# A nanobody against a putative quinol monooxygenase

The target was a putative quinol monooxygenase from Sphingomonas.

Target sequence: MIVITGSVTARAGSIEALRAEGLAHSMRSRAEDGCLSHRCYVDAEAPARLFFYEEWRDMAAVEAHFAHPDTPKVMAAIRNYAVASDGPTLLDATPVIR

Starting nanobody, numbered sequentially: QVQLQESGGGLVQAGGSLRLSCAASGSISSLYEMDWDRQAPGKQRELVATITSDGKTDYADSVKGRFTISRDNAKNTVYLQMNSLKPEDTAVYYCNAMKRIYGALYSFYWGQGTQVTVSS

Computed backbone of the complex, before any changes:
């Protein structure tokens, strides 16, 4: 299982636009083959920061996700609405418990 | 992690010139693309000029012939030479960089901005 984490921090005046794009991105991504989960969260200590947590079956599913036709739209949203980003960080992960 | 710091902004009369600098904390030779954008009060941020790692440039129509983007990899610095300045060029100017990760996926780096004010 591949875990992906990442975050983006909205510029002033763009917080709602970035949150809307983040939600739409997660909803579209959950329909992709090999997506096990994809959610975006507001950082409780930094309300302008969105955190993404994703679980993918394998690297083939991740590569298809990165090459998805909607990727340029997501990149344009980050370029236009963000002032900081971290990741993506990819982890090869096996659940230890349950 | 690349940090970008802009300098060279200020107040200038219409018709004047300024040169903006963007110093990077790491090597810029590994970055795919560096650019300048600007944001005027009450407006959306707009792309002004781009330069790729191999030196290819592109400009917004509103600045073509007046602005020149360049890079000096030895100094890890990107420049914006702004000539024939107009009051409409008044904005905060931001230096940005992109690093390609995979296909159309990029990492982005943003500077803090430098104010340019053009008086009539």
């Amino acid at each position: 299982m591949i875990v992906i984490t990442g975050s983006v921090t909205a510029r002033a005046g763009s917080i709602e636009a970035l949150r809307a794009e983040g939600l739409a991105h997660s909803m579209r991504s959950r329909a992709e083959d090999g997506c096990l989960s994809h959610r975006c969260y507001v950082d409780a200590e930094a309300p302008a920061r969105l955190f993404f947590y994703e679980e993918w079956r394998d690297m083939a599913a991740v590569e298809a996700h990165f090459a998805h036709p909607d990727t340029p739209k997501v990149m344009a949203a980050i370029r236009n609405y963000a002032v900081a980003s971290d990741g993506p960080t990819l982890l090869d992960a096996t659940p230890v418990i349950r | 992690q690349v940090q970008l710091q802009e300098s060279g902004g200020g107040l200038v009369q219409a018709g004047g010139s300024l040169r903006l600098s963007c110093a990077a904390s790491g090597s810029i030779s590994s970055l795919y693309e560096m650019d300048w954008d600007r944001q005027a009060p009450g407006k959306q941020r707009e792309l002004v000029a781009t330069i790729t790692s191999d030196g290819k440039t592109d400009y917004a129509d509103s600045v073509k012939g007046r602005f020149t983007i360049s890079r000096d990899n030895a100094k890890n610095t990107v420049y914006l030479q702004m000539n024939s300045l107009k009051p409409e060029d008044t904005a905060v100017y931001y230096c940005n960089a992109m690093k390609r990760i995979y296909g159309a996926l990029y990492s982005f780096y943003w500077g803090q901005g430098t104010q340019v004010t053009v008086s009539s």

All structures, gains, losses and ties described here were computed, not measured.

## M98Q + S107K

M98Q + S107K, both in CDR3, made the nanobody more likely to bind, by the model. S107 had only grazed target G87, whereas the longer lysine hydrogen-bonded to its backbone, a plausible source of the gain. Position 98 gave up a marginal contact with target R79, and binder A104 gained one with target T71. This variant became the parent sequence.

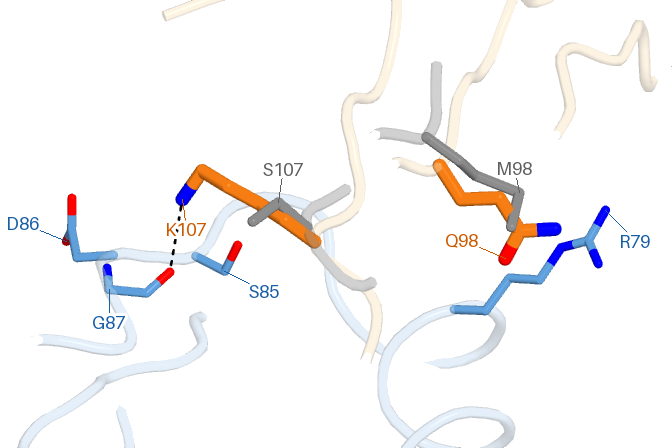
S107K and M98Q near target R79, S85 and G87, with old side chains gray, new ones orange and target residues blue. In every panel, a dashed line is a polar contact in that particular model; only those that persist from model to model count as bonds in the text.

## I101L + A104L + L105H

With I101L + A104L + L105H, predicted binding became far less likely. These CDR3 positions had rested against the target: I101 on P88, A104 on T71 and P72, and L105 on F66 and M75. Crowding at 104 or added polarity at 105 might have been responsible, but no reliable pose emerged. The parent sequence was kept.

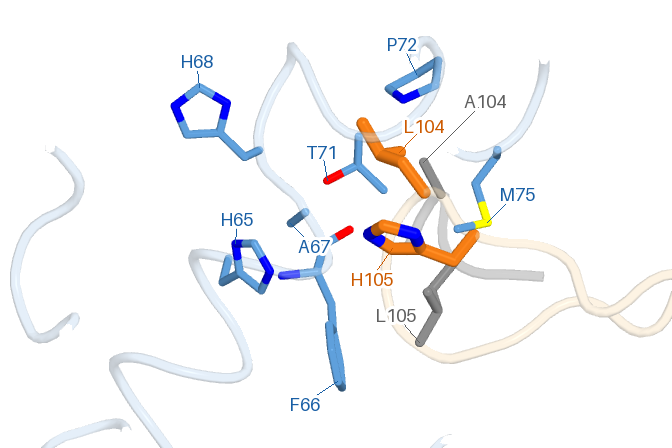
A104L and L105H laid onto the parent pose, near target F66, T71, P72 and M75.

## D35Y + Q98V + I101T + F108H

The model rated D35Y + Q98V + I101T + F108H much less likely to bind, and it was discarded. In CDR1, tyrosine replaced D35's salt bridge to target R79 with uncharged packing. H108 kept the phenylalanine's contacts with target M75 and I78 but lost R79, T101 left target P88, and V98 merely brushed target M75. The pose shifted, and new framework contacts at target R11 and A12 evidently did not compensate.

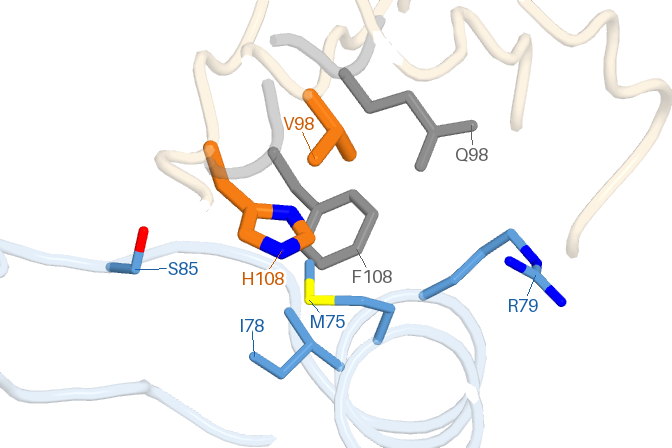
F108H and Q98V near target M75, I78 and R79.

## A104M + K107Y + F108V

A104M + K107Y + F108V sharply lowered the modelled likelihood of binding and was dropped. The complex could not be placed with confidence. Tyrosine removed the lysine that had bonded to target G87, methionine added bulk beside target T71 and P72, and valine offered less surface to target M75, I78 and R79.

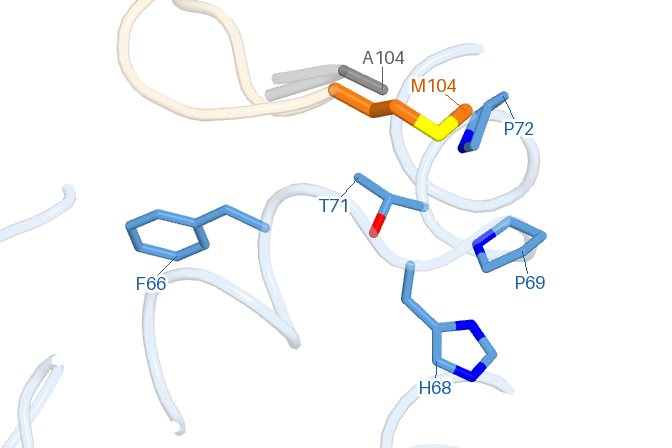
A104M laid onto the parent pose, near target T71 and P72.

## Q98S + L105N + F108S

The parent sequence also stood after Q98S + L105N + F108S, which the model found far less likely to bind. Q98 had lacked a stable contact, but L105 and F108 had both covered target M75. Small polar replacements probably suited that hydrophobic surface poorly, although there was no dependable pose to inspect.

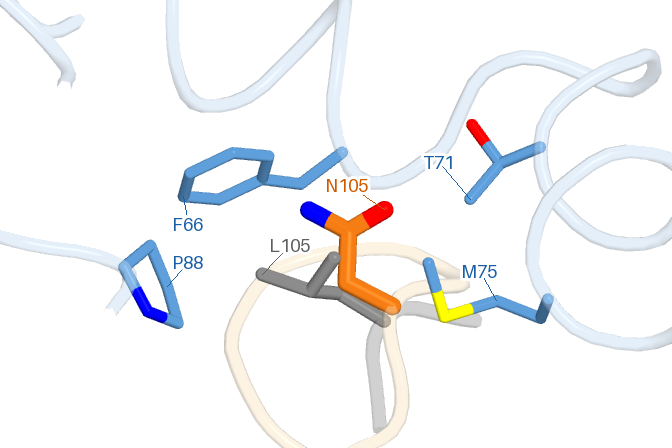
L105N laid onto the parent pose, near target F66 and M75.

## G103N + Y106L + F108L

G103N + Y106L + F108L was predicted to be much less likely to bind and was set aside, its pose unresolved. Both aromatic residues had touched target M75, and leucine preserved hydrophobicity without their broad, flat faces. Replacing G103, which had no lasting contact, could also have restricted the loop's backbone.

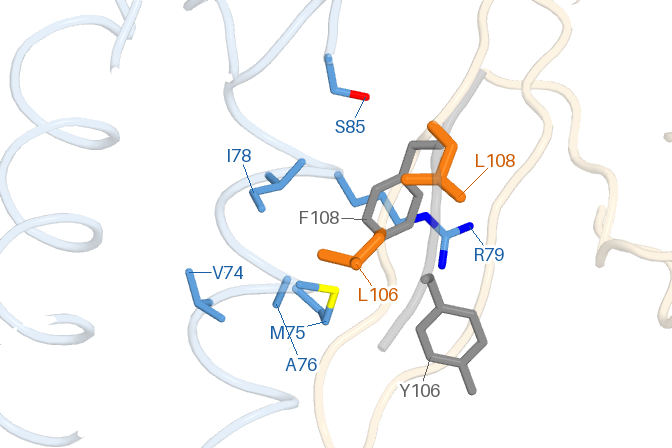
F108L and Y106L laid onto the parent pose, near target M75, I78 and R79.

## Q98A + A104I + F108D

For Q98A + A104I + F108D, the computed chance of binding fell steeply, so the parent sequence remained. No trustworthy pose was found. Aspartate might seem a partner for target R79, but it also brought charge to where F108 had met the nonpolar target residues M75 and I78. Branched isoleucine may additionally have crowded target T71 and P72.

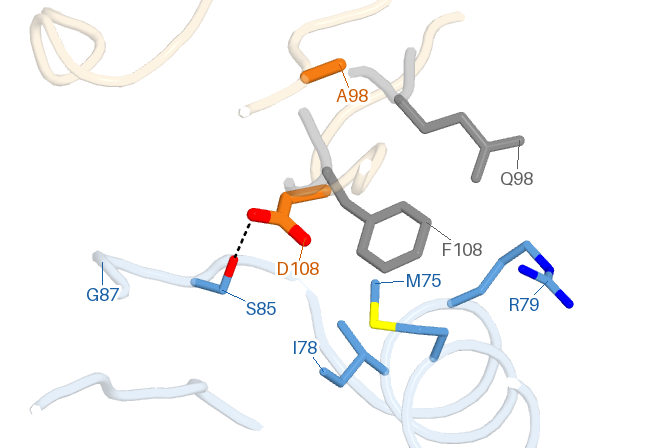
F108D and Q98A near target M75, I78 and R79.

## L31F + D54E + A104N

L31F + D54E + A104N was more likely to bind, by the model, and became the parent sequence. N104 retained alanine's packing on target T71 and P72 while hydrogen-bonding to the backbones of target A67 and H68. Its own backbone also bonded to that of target F66. A compact amide can satisfy exposed backbone groups at the end of a helix, making this the likeliest explanation. Positions 31 (CDR1) and 54 (CDR2) had no persistent contacts before or after, though indirect effects remained possible.

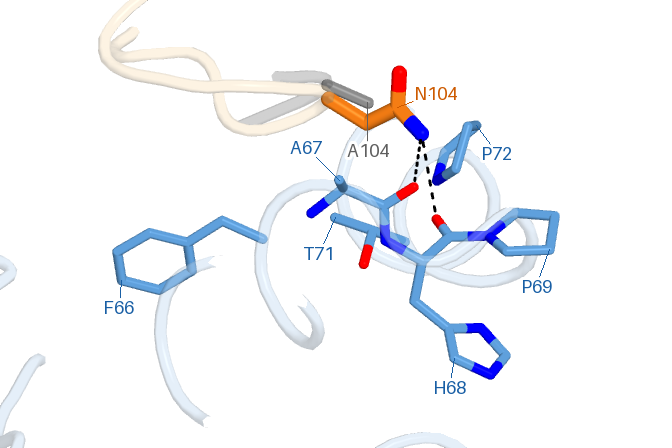
A104N near target F66, A67, H68, T71 and P72.

## N104G + L105R + F108L

Binding was far less likely in the model with N104G + L105R + F108L, which was not retained. Glycine removed the amide beside target A67 and H68, arginine put charge where leucine had met target F66 and M75, and position 108 lost its ring. Without a credible pose, these effects remained conjectural.

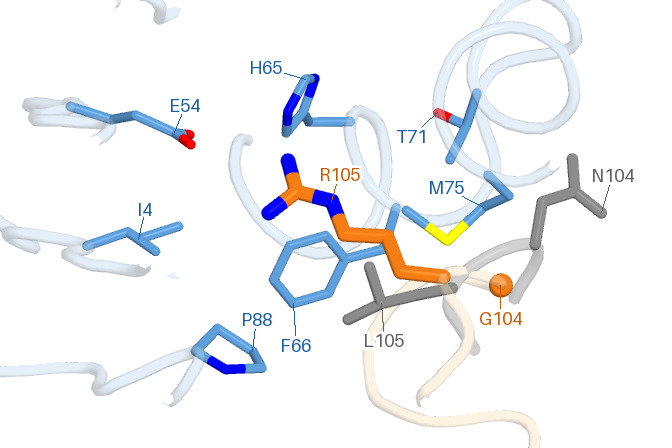
N104G and L105R laid onto the parent pose, near target F66, T71 and M75.

## I101L + L105Y

I101L + L105Y left the predicted likelihood of binding essentially unchanged. L101 lay against target P88 as isoleucine had. Y105 kept target F66 and M75 and extended to P88, while binder Y106 settled against target M75. The extra contact brought no clear advantage, and neither change was carried forward.

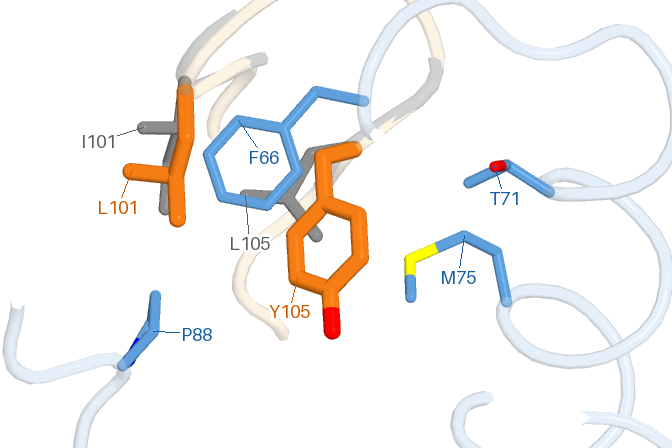
L105Y and I101L near target F66, M75 and P88.

## Y32K + E33Q + R100Q + L105Y

The model judged Y32K + E33Q + R100Q + L105Y more likely to bind, making it the parent sequence. Y105 spanned target F66, T71, M75 and P88, more than leucine had covered, and formed a backbone-to-backbone hydrogen bond with F66. Positions 32 and 33 (CDR1) and 100 (CDR3) made no sustained contacts either way. Since L105Y had been neutral alongside I101L, its benefit may have depended on the surrounding sequence, or the other changes may have helped indirectly.

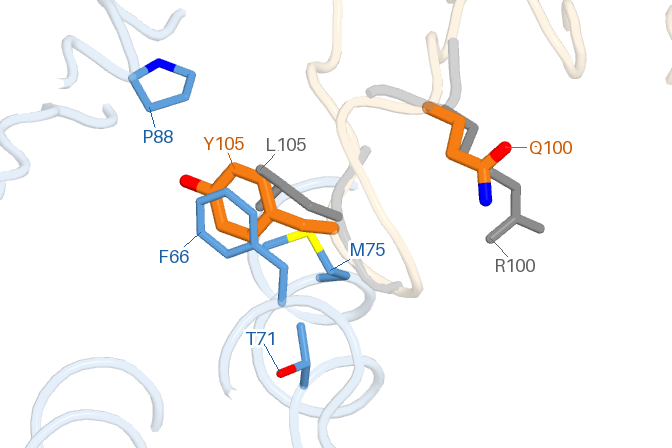
L105Y and R100Q with target F66, T71, M75 and P88.

## Y102F + G103P + K107L

Y102F + G103P + K107L made modelled binding less likely and was rejected. F102 kept target F66 but lost tyrosine's contact with E63. L107 touched target P88 but could not reproduce lysine's hydrogen bonds to S85 and G87. Binder N104 and Y105 both lost their backbone bonds to target F66, perhaps because proline reshaped the loop beside them.

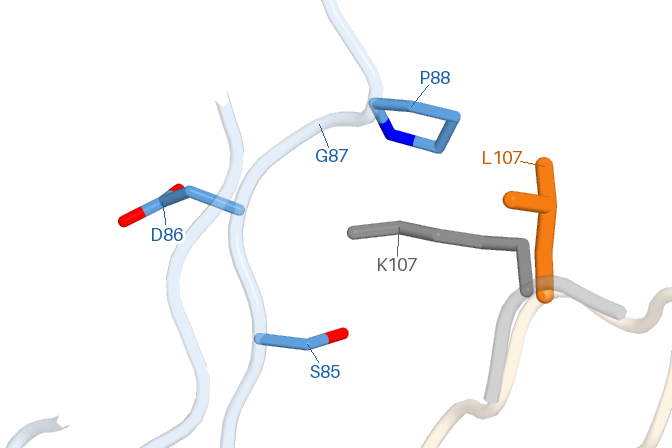
K107L near target S85, G87 and P88.

## I101W + Y102H

I101W + Y102H was less likely to bind, by the model, and the parent sequence stayed. Where I101 had only skimmed target F66, tryptophan lay against F66, P88 and L90. Binder Y105 gained hydrogen bonds to target H25 and H65. However, H102 lost target E63, Y105 lost its backbone bond to target F66, and K107 lost its bond to target G87. The added bulk may have disturbed the loop's fit.

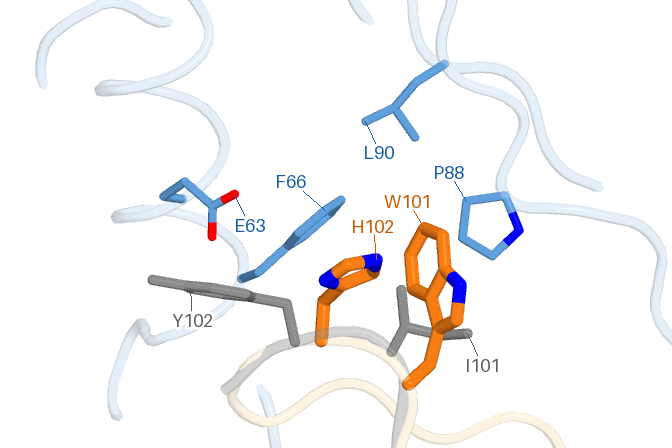
I101W and Y102H near target E63, F66, P88 and L90.

## I101Y + F108P

A large drop in the predicted likelihood of binding followed I101Y + F108P, which was abandoned. Y101 gained packing on target F66 and P88, but P108 hardly reached target I78 and S85. Gone were phenylalanine's coverage of target M75, I78 and R79 and its backbone hydrogen bond to S85. Proline has neither an aromatic face nor a backbone NH, which probably mattered here.

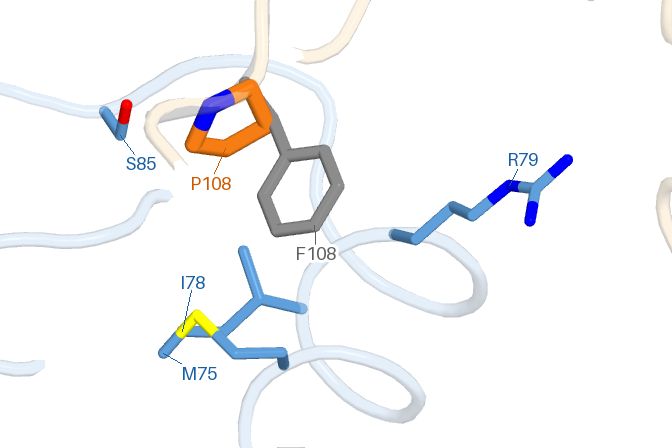
F108P near target M75, I78, R79 and S85.

## Q98Y + Y102L + F108S

Q98Y + Y102L + F108S came out much less likely to bind in the model and was not adopted. L102 still touched target E63 and F66, and Y98 leaned on target R79. S108 kept the backbone bond to target S85 but lost the ring's packing, suggesting that this bond alone was insufficient. Binder D37's salt bridge to target R79 and Y105's backbone bond to target F66 also disappeared.

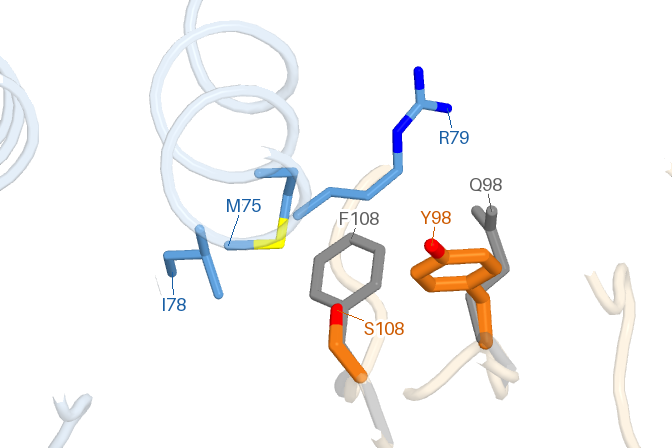
F108S and Q98Y near target M75, I78 and R79.

## D35Q + Y102S + Y106W + F108Y

By the model, D35Q + Y102S + Y106W + F108Y was less likely to bind, leaving the parent sequence in place. S102 hydrogen-bonded to target E63, and W106 made fuller contact with target M75. However, Q35 offered target R79 a neutral hydrogen bond in place of a salt bridge, and binder D37's bridge was lost too. Y108 kept target M75 and R79 but lost I78 and S85. Weaker charge pairing and a poorer ring fit could both have contributed.

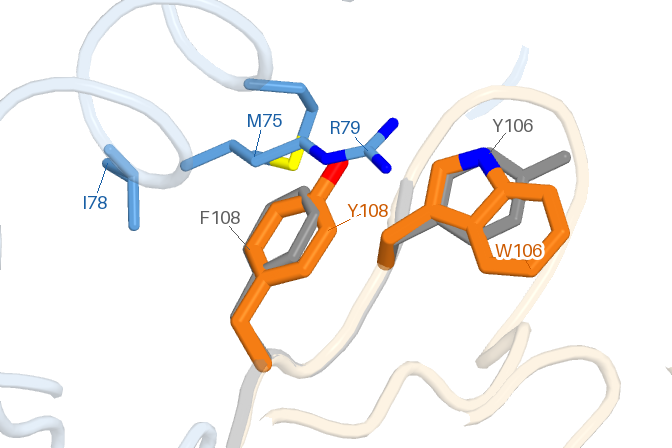
F108Y and Y106W near target M75, I78 and R79.

## The resulting design

The best design combined M98Q + S107K, L31F + D54E + A104N and Y32K + E33Q + R100Q + L105Y. By the model, it was far more likely to bind than the starting nanobody, with moderate confidence in the interface.

Final sequence: QVQLQESGGGLVQAGGSLRLSCAASGSISSFKQMDWDRQAPGKQRELVATITSEGKTDYADSVKGRFTISRDNAKNTVYLQMNSLKPEDTAVYYCNAQKQIYGNYYKFYWGQGTQVTVSS

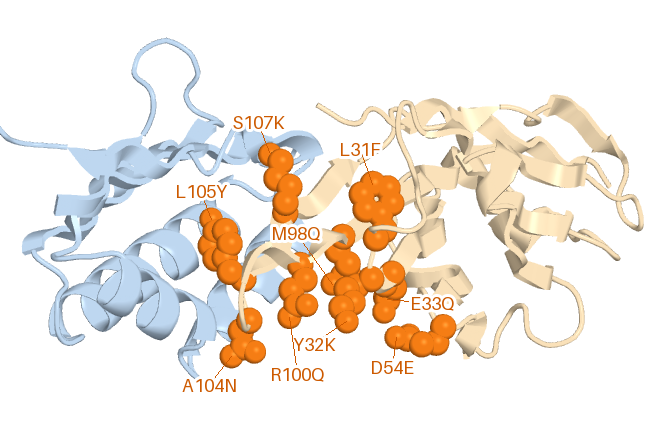
The final complex, with the target pale blue, the binder pale orange and changed side chains as orange spheres.

## What the predictions favored

The predictions favored a CDR3 that combined aromatic packing with hydrogen bonds to the target's backbone. Binder F108 covered target M75, I78 and R79; every variant replacing it fared worse, although each carried other changes. Binder Y102 lay against target E63 and F66, and Y105 spanned target F66, T71, M75 and P88. Framework W110, never varied, covered target I78 and A82–S85.

The preferred polar groups were a compact amide at binder 104 for the backbone of target A67 and H68, lysine at 107 for target S85 and G87, and acids at 35 and 37 for target R79.

The predictions argued against combinations that replaced F108, put large hydrophobic residues at 104 or nonaromatic polar ones at 105, or removed the acid at 35. Larger rings at 101 added contacts but did not offset the accompanying losses.